The surface covered by the binder is mostly loop, with a strand along one edge. It is rich in acidic side chains, and an exposed tryptophan and tyrosine offer flat aromatic faces among them. The target is a DUF4352 domain-containing protein from Nocardioides, and the binder is an antibody Fv made of VH and VL. Nothing described here has been made or tested in a laboratory: the structures and the binding effects are all computed.

Target: MRVQVDPPEQFTPSSWIERRPGAPMRLRVSVRNGTEEEWNPSQLHLRLASGFAPTEQIFDYEQDVIARPEDRVPAGGSVSFYVGYWVPDAERLSLEVDPGRGYQTTVVATGRQ

Starting VH and VL: VH: EVQLQQSGAELVRPGASVKLSCTASGFTSRYQIIHWVKQRPEQGLEWIGRILIRFSKTEYDPSFQGKATITADTSSNTAYLELSSLTSEDTAVYYCTRKKQFEPPVMAYWGQGTSVTVSS VL: DIQMTQSPASLSASVGETVTITCRASGNINNNLAWYQQKQGKSPQLLVYNANNLADGVPSRFSGSGSGTQYSLKINSLQPEDFGSYYCQHYDPSKSWTFGGGTKLEVK

A model of the two together, with the target as the first chain:
């Protein structure tokens, strides 16, 4: 499993989204299934930290910001999606990406400097 | 390829109600947001409202509150537009529209339109 | 909310001419503007988004420009298939969804 995380970008939440403290940020995550078997992203867990502080997740389907992809990813296939968070400090971010049982967790350092 | 298939033309009397449908297919995301747009004869386009099909969450233009009701059936990826207490002002073509994934929320895909004629 | 004023309401031109349609917003819309073409008896089709990005399959003779409150659609060297109606639209998921009044482009 190979994980790429693009730099975070601020976005404008849709009118349906309850405002929370922090800046609304989304990150594009791309996962390539380099294994010989199908990957089920229902086991995918993501967690963003702002420095050492936790963040609250955003679900904004108008802005393509989701919890995880829903379709299975075939061997050699790829999927790309946005995840989003209310971020108090965007300078130092770390995204923990856990593809699920039998796969190694990746931690990706990112953020605005 | 994304397709939006709308229900057929309606000829109705004043004071009645009508329910139009829009079925989405060929999409790359399970999270469907369908917009409804009105066009009266020889006139411009008016936004009515939108629905997030999966959760039946709606938003309306204030001028259509009480006139339009938008609903959905998640199992069939279908959005509905119900128009109540029809008058001649409701004679129009009604379109459903949707955005492309990963692009701004512009109306990239349009249904073929449903003509509603209110005969007085 | 944002009002969109589109001009002219109608325009006559010959094949091969260059035309410009304008759209003015009542406040800054930060390039959240789209242009649509509607041919007689057909559904509208997206031409331009984000003020100046051509949608897929749109010929390069179309171009969008502008910023702030003033926006334009330019059609270079009109073709017979370009006649019809054109609409600008402000789109902002946190504010409103507003169309301009339209421009009917007719053959001279």
């Amino acid at each position: 499993m190979r994980v790429q995380v693009d730099p975070p970008e601020q976005f404008t939440p849709s009118s349906w989204i309850e405002r929370r403290p922090g800046a609304p940020m989304r990150l594009r995550v791309s996962v390539r299934n380099g294994t010989e078997e199908e990957w089920n992203p229902s086991q995918l867990h993501l967690r963003l930290a702002s420095g050492f502080a936790p963040t609250e997740q955003i679900f904004d389907y108008e802005q393509d910001v989701i919890a995880r992809p829903e379709d299975r990813v075939p061997a050699g296939g790829s999927v790309s999606f946005y995840v989003g968070y209310w971020v108090p400090d965007a300078e130092r971010l770390s995204l923990e990406v856990d593809p699920g049982r039998g796969y190694q967790t990746t931690v990706v350092a990112t953020g605005r400097q | 390829e994304v397709q939006l298939q709308q229900s057929g033309a309606e000829l109705v009397r004043p004071g009645a109600s009508v329910k139009l449908s829009c079925t989405a297919s060929g999409f790359t995301s399970r999270y469907q947001i369908i917009h409804w747009v009105k066009q009266r004869p020889e006139q411009g386009l008016e936004w009515i409202g939108r629905i997030l099909i999966r959760f039946s969450k709606t938003e309306y233009d204030p001028s259509f509150q009480g006139k339009a009701t938008i609903t959905a059936d998640t199992s069939s990826n279908t959005a509905y537009l119900e128009l109540s207490s029809l008058t001649s002002e409701d004679t129009a073509v009604y379109y459903c529209t949707r955005k492309k994934q990963f692009e701004p929320p512009v109306m990239a895909y349009w249904g073929q339109g449903t003509s509603v004629t209110v005969s007085s | 909310d944002i009002q969109m004023t589109q001009s002219p309401a109608s325009l006559s031109a010959s094949v091969g001419e260059t035309v410009t349609i304008t759209c003015r917003a009542s406040g800054n819309i930060n390039n959240n503007l789209a242009w649509y073409q509607q041919k007689q008896g057909k559904s509208p089709q997206l031409l331009v988004y984000n003020a100046n990005n051509l949608a897929d399959g749109v010929p390069s003779r179309f171009s969008g420009s502008g910023s702030g409150t003033q926006y334009s659609l330019k059609i270079n060297s009109l073709q017979p298939e370009d006649f019809g109606s054109y609409y600008c639209q402000h789109y902002d998921p946190s504010k409103s969804w507003t169309f301009g009044g339209g421009t009917k482009l007719e053959v001279k």

Numbering runs sequentially along each chain shown. In the starting model, VH does most of the work. R30 and R54 pair with E70, R50 pairs with E62, and K99 pairs with D64. Around W16 and Y61 sit I33, L52, F55 and K57. F102 lies over R28, S80, F81 and Y82, while P93 of VL rests on S14. This design is the first template; each later design is compared with the template of its moment.

## Design 1: VH F55 and E59

Would ordering F to Q at position 55 together with E to Q at position 59, both in CDR-H2 of VH, give a better binder than the template? F55 packs against Y61 of the target; E59 hydrogen-bonds to S15 and lies against W16.

Result: No, a much worse binder is predicted, and the template stays. Neither glutamine settles into a confidently modelled position. Replacing an aromatic ring with a polar chain probably weakens the contact with Y61, but the two substitutions are not separated.

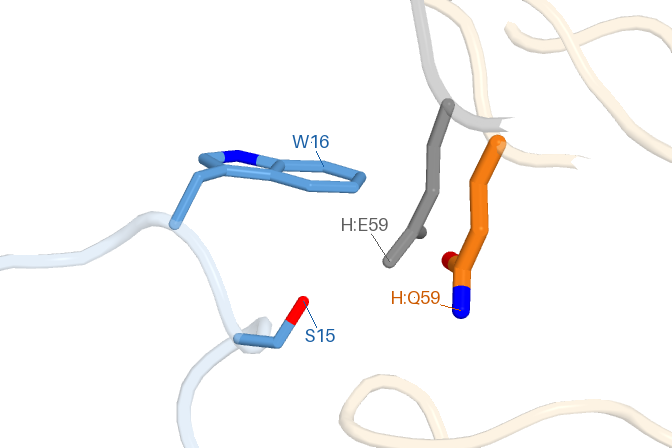
Close-up of E59Q in VH, old side chain gray and new one orange, with target residues S15 and W16 in blue. Only one of the repeated predictions is pictured each time, with dashes for its possible hydrogen bonds; some don't hold up in repeat predictions, and the text doesn't count them.

## Design 2: VH E103

How would you categorise E to Q at position 103, in CDR-H3 of VH: affinity-enhancing, affinity-reducing or affinity-neutral? E103 only grazes D64 of the target.

Result: Affinity-enhancing, by prediction, so Q103 joins the template. Q103 still only grazes D64. Elsewhere, R30 gains a backbone hydrogen bond to E70 and H35 gains one to E62, while Y31 and R54 lose polar contacts with E70. Removing a negative charge near an acidic residue may help; the mixed contact changes do not settle it.

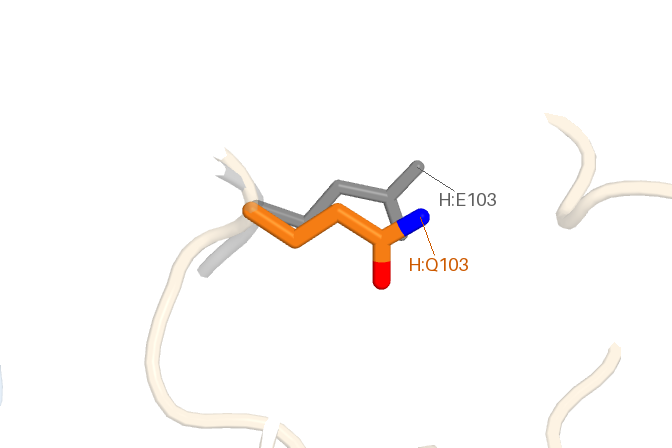
Close-up of E103Q in VH, with no target residue close enough to be drawn.

## Design 3: VH Q101 and F102

Is the pair Q to T at position 101 and F to M at position 102, in CDR-H3 of VH, deleterious to binding of the target? Q101 skims D64 and S80. F102 packs on R28, S80, F81 and Y82, and its backbone hydrogen-bonds to D64.

Result: No; the pair is predicted to be advantageous, and both substitutions enter the template. M102 keeps the backbone bond and still covers R28, F81 and Y82, now also touching D64. W97 of VL gains packing on E62. Methionine is nonpolar and flexible, which plausibly suits this patch, but T101 may contribute too.

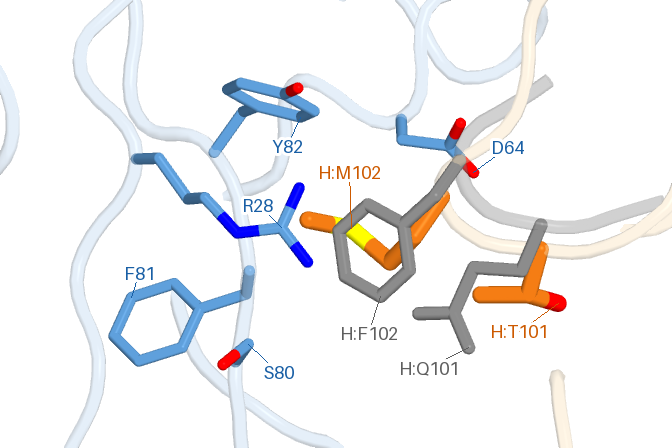
Close-up of Q101T and F102M in VH, with target residues R28, D64, S80, F81 and Y82.

## Design 4: VH I33 and VL S94

Would ordering I to R at position 33 of VH (CDR-H1) with S to T at position 94 of VL (CDR-L3) give a better binder? I33 packs on W16, Y61 and E62. S94 lies at the fringe of T12, P13, S14 and S15.

Result: No, a far worse binder is expected, and the template is unchanged. Neither new residue is placed with confidence. Arginine is much larger than isoleucine as well as charged, so it may not fit between W16 and Y61; the share due to T94 is unknown.

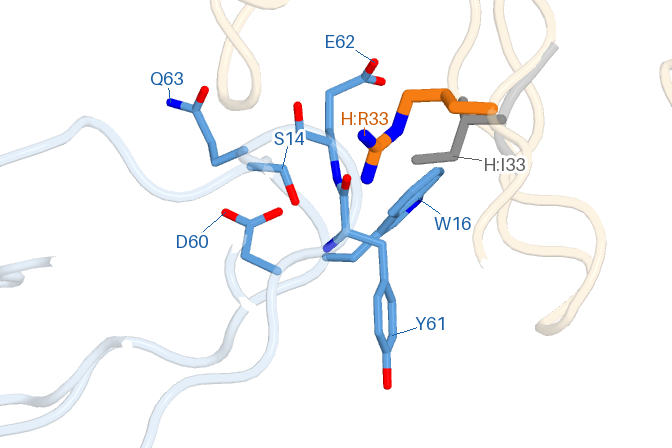
Close-up of I33R in VH, laid onto the earlier design's pose, with target residues S14, W16, D60, Y61, E62 and Q63.

## Design 5: VH P105

Categorise P to R at position 105, in CDR-H3 of VH: does it enhance, reduce or leave affinity alone? P105 packs on E62.

Result: Affinity-reducing, and strongly so in the prediction; P105 stays. R105 does form a salt bridge with E62. Yet H35 loses its hydrogen bond to E62, the backbone of T58 loses its bond to W16, and K99 no longer packs on E62. The new charge pair probably fails to repay what is disturbed around it.

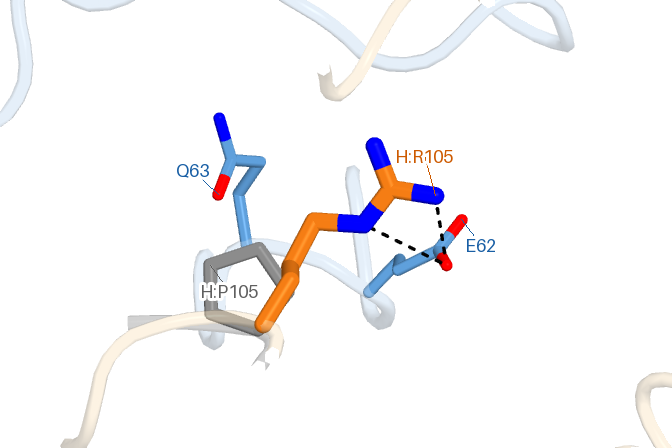
Close-up of P105R in VH, with target residues E62 and Q63.

## Design 6: VH T28, S29, Y31 and R50

Is a four-part change in VH deleterious to binding: T to V at position 28, S to W at 29 and Y to L at 31, all in CDR-H1, with R to V at 50 in CDR-H2? T28 skims E70 and D71, S29 hydrogen-bonds to E70, and Y31 packs on Y61 and E70. R50 packs on W16, hydrogen-bonds to S15 and pairs with E62.

Result: Yes, deleterious by a wide margin, according to the prediction, so none is kept. No replacement has a dependable modelled position. Valine cannot replace the positive charge that R50 offers E62, a likely part of the loss, though four changes arrive together.

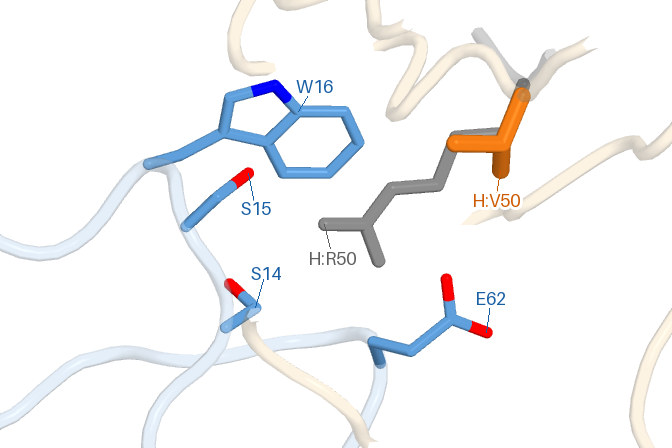
Close-up of R50V in VH, laid onto the earlier design's pose, with target residues S14, S15, W16 and E62.

## Design 7: VH R30 and P105

Would ordering R to Y at position 30 (CDR-H1) and P to Q at position 105 (CDR-H3) improve on the template? R30 of VH forms a salt bridge and a backbone hydrogen bond with E70; P105 packs on E62.

Result: No, a worse binder is predicted, and the template holds. Y30 still packs on E70 but has no charge to pair with it, a plausible cost. The side chain of Q105 hydrogen-bonds to the backbone of E62, so a new polar contact there does not rescue the pair.

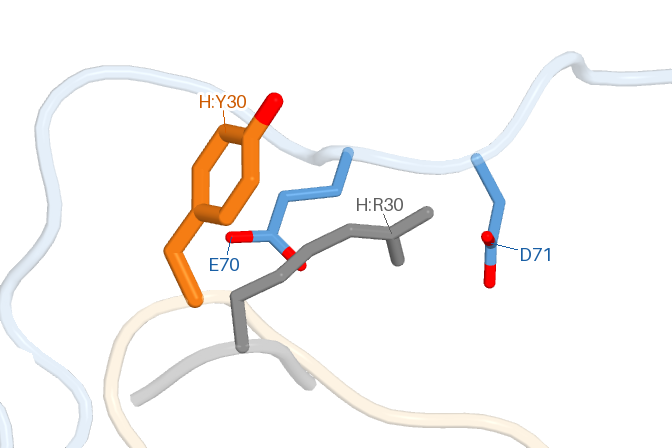
Close-up of R30Y in VH, with target residues E70 and D71.

## Design 8: VH S29 and Y31

How should S to D at position 29 and Y to F at position 31, both in CDR-H1 of VH, be categorised? S29 hydrogen-bonds to E70, and Y31 packs on Y61 and E70.

Result: Affinity-reducing, by prediction; neither is adopted. D29 has no steady contact with the target, while F31 keeps its packing and adds I66. R54 regains its salt bridge with E70, but the backbone bond from R30 disappears. A negative charge at position 29 is probably unwelcome near E70, though the pair is not split.

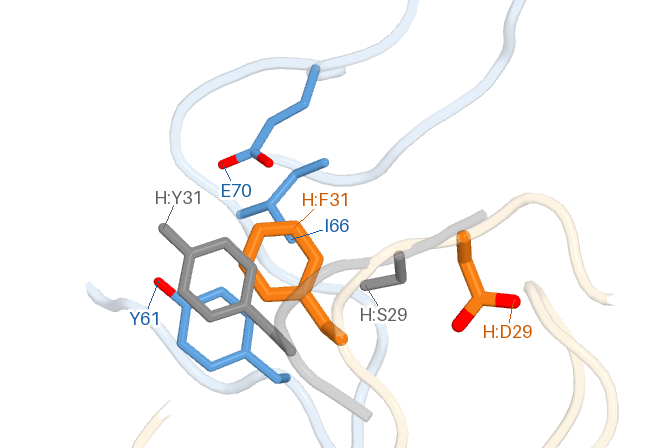
Close-up of S29D and Y31F in VH, with target residues Y61, I66 and E70.

## Design 9: VH P105

Is P to L at position 105, in CDR-H3 of VH, deleterious on its own? The proline packs on E62.

Result: Yes, deleterious in the prediction, and P105 remains. L105 packs on both E62 and Q63, and P93 of VL gains T12, while K99 loses its packing on E62. These contacts do not clearly explain the drop.

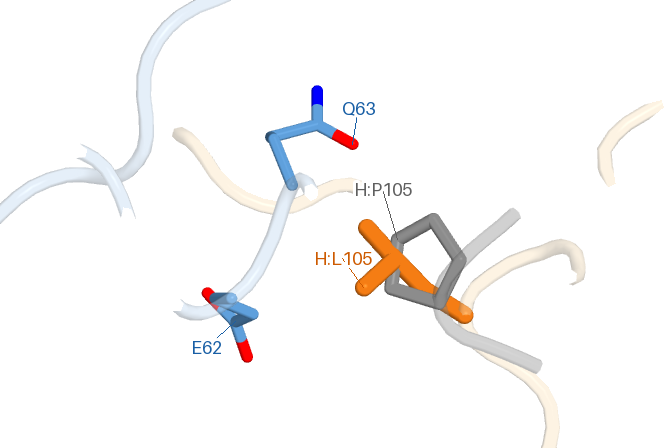
Close-up of P105L in VH, with target residues E62 and Q63.

## Design 10: VH Y31 and P105

Would ordering Y to L at position 31 (CDR-H1) with P to Q at position 105 (CDR-H3) give a better binder? In VH of the template, Y31 packs on Y61 and E70, and P105 packs on E62.

Result: No, a far worse binder is predicted; both are dropped. L31 has no steady target contact, and I33 stops packing on Y61. Q105 again hydrogen-bonds to the backbone of E62. Losing the aromatic ring at position 31 is a likely contributor.

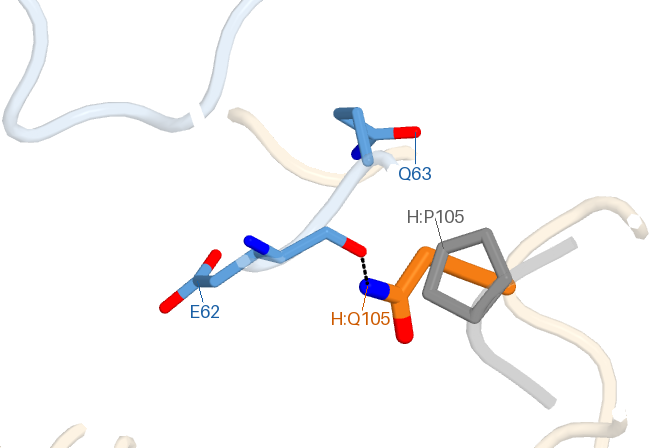
Close-up of P105Q in VH, with target residues E62 and Q63.

## Design 11: VH Q32

Categorise Q to N at position 32, in CDR-H1 of VH. Q32 has no steady contact with the target.

Result: Affinity-neutral, as predicted, and the template keeps Q32. N32 also makes no steady contact, which fits the small effect, although M102 loses its packing on R28.

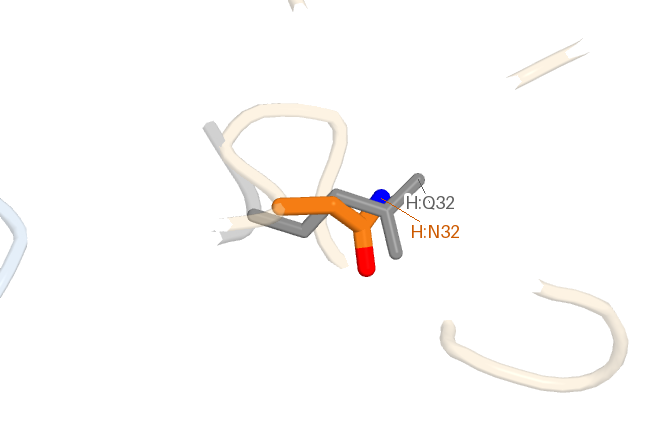
Close-up of Q32N in VH, with no target residue close enough to be drawn.

## Design 12: VH T28, Q32, I33 and P105

Is this VH combination deleterious: T to E at position 28, Q to N at 32 and I to T at 33 in CDR-H1, plus P to L at 105 in CDR-H3? T28 skims E70 and D71, Q32 touches nothing steadily, I33 packs on W16, Y61 and E62, and P105 packs on E62.

Result: No; it is predicted to be advantageous, and all four substitutions enter the template. T33 swaps packing for a hydrogen bond to E62, and L105 now packs on Q63. Y31 regains I66 and a hydrogen bond to E70, and R54 regains its salt bridge there. A small polar residue at position 33 may suit E62, but the gain belongs to the group: N32 alone is neutral and L105 alone is worse in the earlier template.

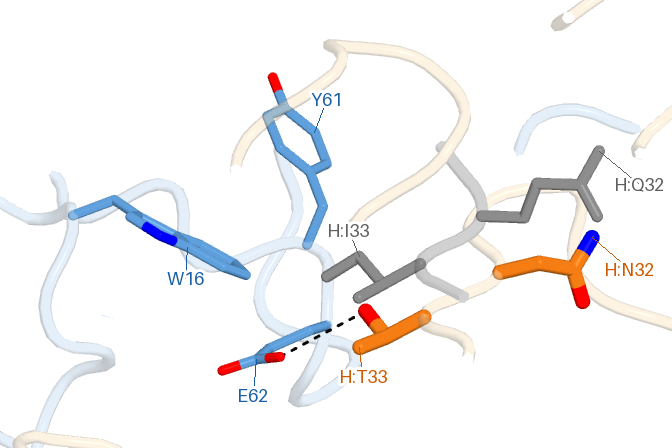
Close-up of Q32N and I33T in VH, with target residues W16, Y61 and E62.

## Design 13: VH T58 and M107

Would ordering T to I at position 58 (CDR-H2) and M to F at position 107 (CDR-H3) improve the VH of the template? The backbone of T58 hydrogen-bonds to W16; M107 has no steady target contact.

Result: No, an equivalent binder is predicted, so neither is taken up. I58 merely grazes W16, F107 remains out of contact, and L105 gains packing on E62. The loss of one backbone bond seems to matter little here.

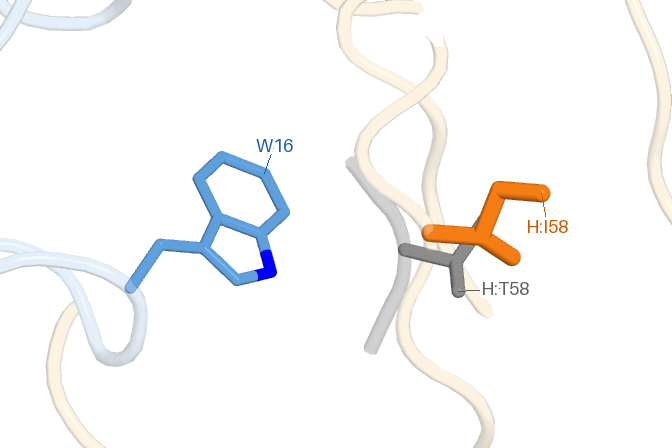
Close-up of T58I in VH, with target residue W16.

## Design 14: VH S29, Y31, K57 and T101

How would you categorise four VH substitutions made together: S to Y at position 29, Y to F at 31, K to E at 57 and T to Y at 101? S29 and T101 skim D64, K57 packs on W16, and Y31 packs on Y61, I66 and E70 with a hydrogen bond to E70.

Result: Affinity-reducing, by prediction, and the template stands. Y101 packs on D64 and its side chain hydrogen-bonds to the backbone of S80; E57 still packs on W16. F31, however, loses E70. Without a hydroxyl, phenylalanine cannot make tyrosine's side-chain hydrogen bond, which may be part of the cost.

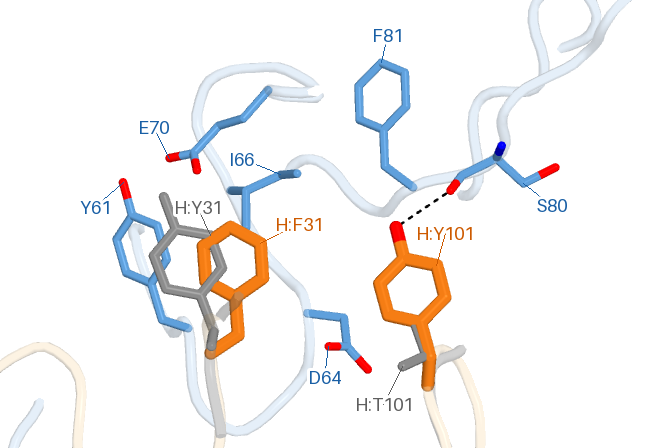
Close-up of Y31F and T101Y in VH, with target residues Y61, D64, I66, E70, S80 and F81.

## Design 15: VH T58

Is T to I at position 58, in CDR-H2 of VH, deleterious when made alone? The backbone of T58 hydrogen-bonds to W16.

Result: No, it is neutral in the prediction, and T58 is retained. I58 only brushes W16. As in the earlier pairing with F107, losing that bond has no clear effect.

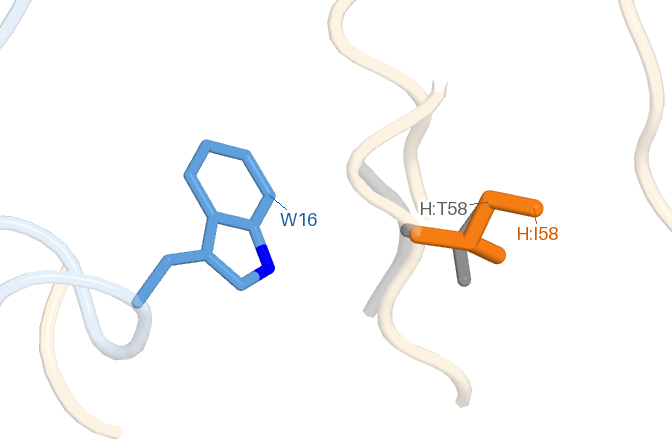
Close-up of T58I in VH, with target residue W16.

## The final design

The best design is the template set by design 12. It carries T28E, Q32N, I33T, Q101T, F102M, E103Q and P105L, all in VH, and is predicted to bind far better than the starting design.

Final VH and VL: VH: EVQLQQSGAELVRPGASVKLSCTASGFESRYNTIHWVKQRPEQGLEWIGRILIRFSKTEYDPSFQGKATITADTSSNTAYLELSSLTSEDTAVYYCTRKKTMQPLVMAYWGQGTSVTVSS VL: DIQMTQSPASLSASVGETVTITCRASGNINNNLAWYQQKQGKSPQLLVYNANNLADGVPSRFSGSGSGTQYSLKINSLQPEDFGSYYCQHYDPSKSWTFGGGTKLEVK

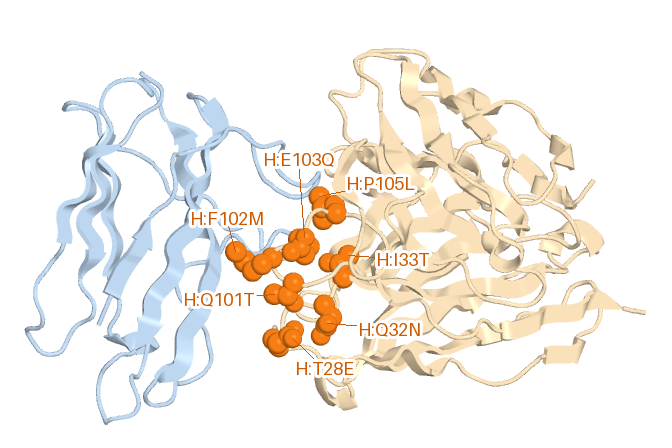
The whole final complex, target pale blue and binder pale orange, with the side chains that differ from the start shown as orange spheres.

## What this target wants from a binder

The predictions favor positive charge facing the acidic loops. In VH, that means R30 and R54 towards E70, R50 towards E62, and K99 towards D64. Designs that replace R30 or R50 do worse, though always alongside other changes; R54 and K99 are never varied. More charge is not automatically better, since R105 pairs with E62 and still fares far worse.

Tyrosine looks best at VH position 31, where it can both pack on Y61 and hydrogen-bond to E70; designs with leucine or phenylalanine there all lose ground, again in company. F55 is worth keeping against Y61, and E59 near S15, with the same caution. Position 33 seems to want something small and polar rather than arginine, and position 102 a flexible nonpolar chain over R28, F81 and Y82.

Position 105 depends on its surroundings: leucine is worse alone but sits within the best combination. Positions 32 and 58 tolerate the changes tried. What the predictions advise against is tryptophan, aspartate or tyrosine at position 29, and judging a substitution by one new contact without asking what its neighbours lose.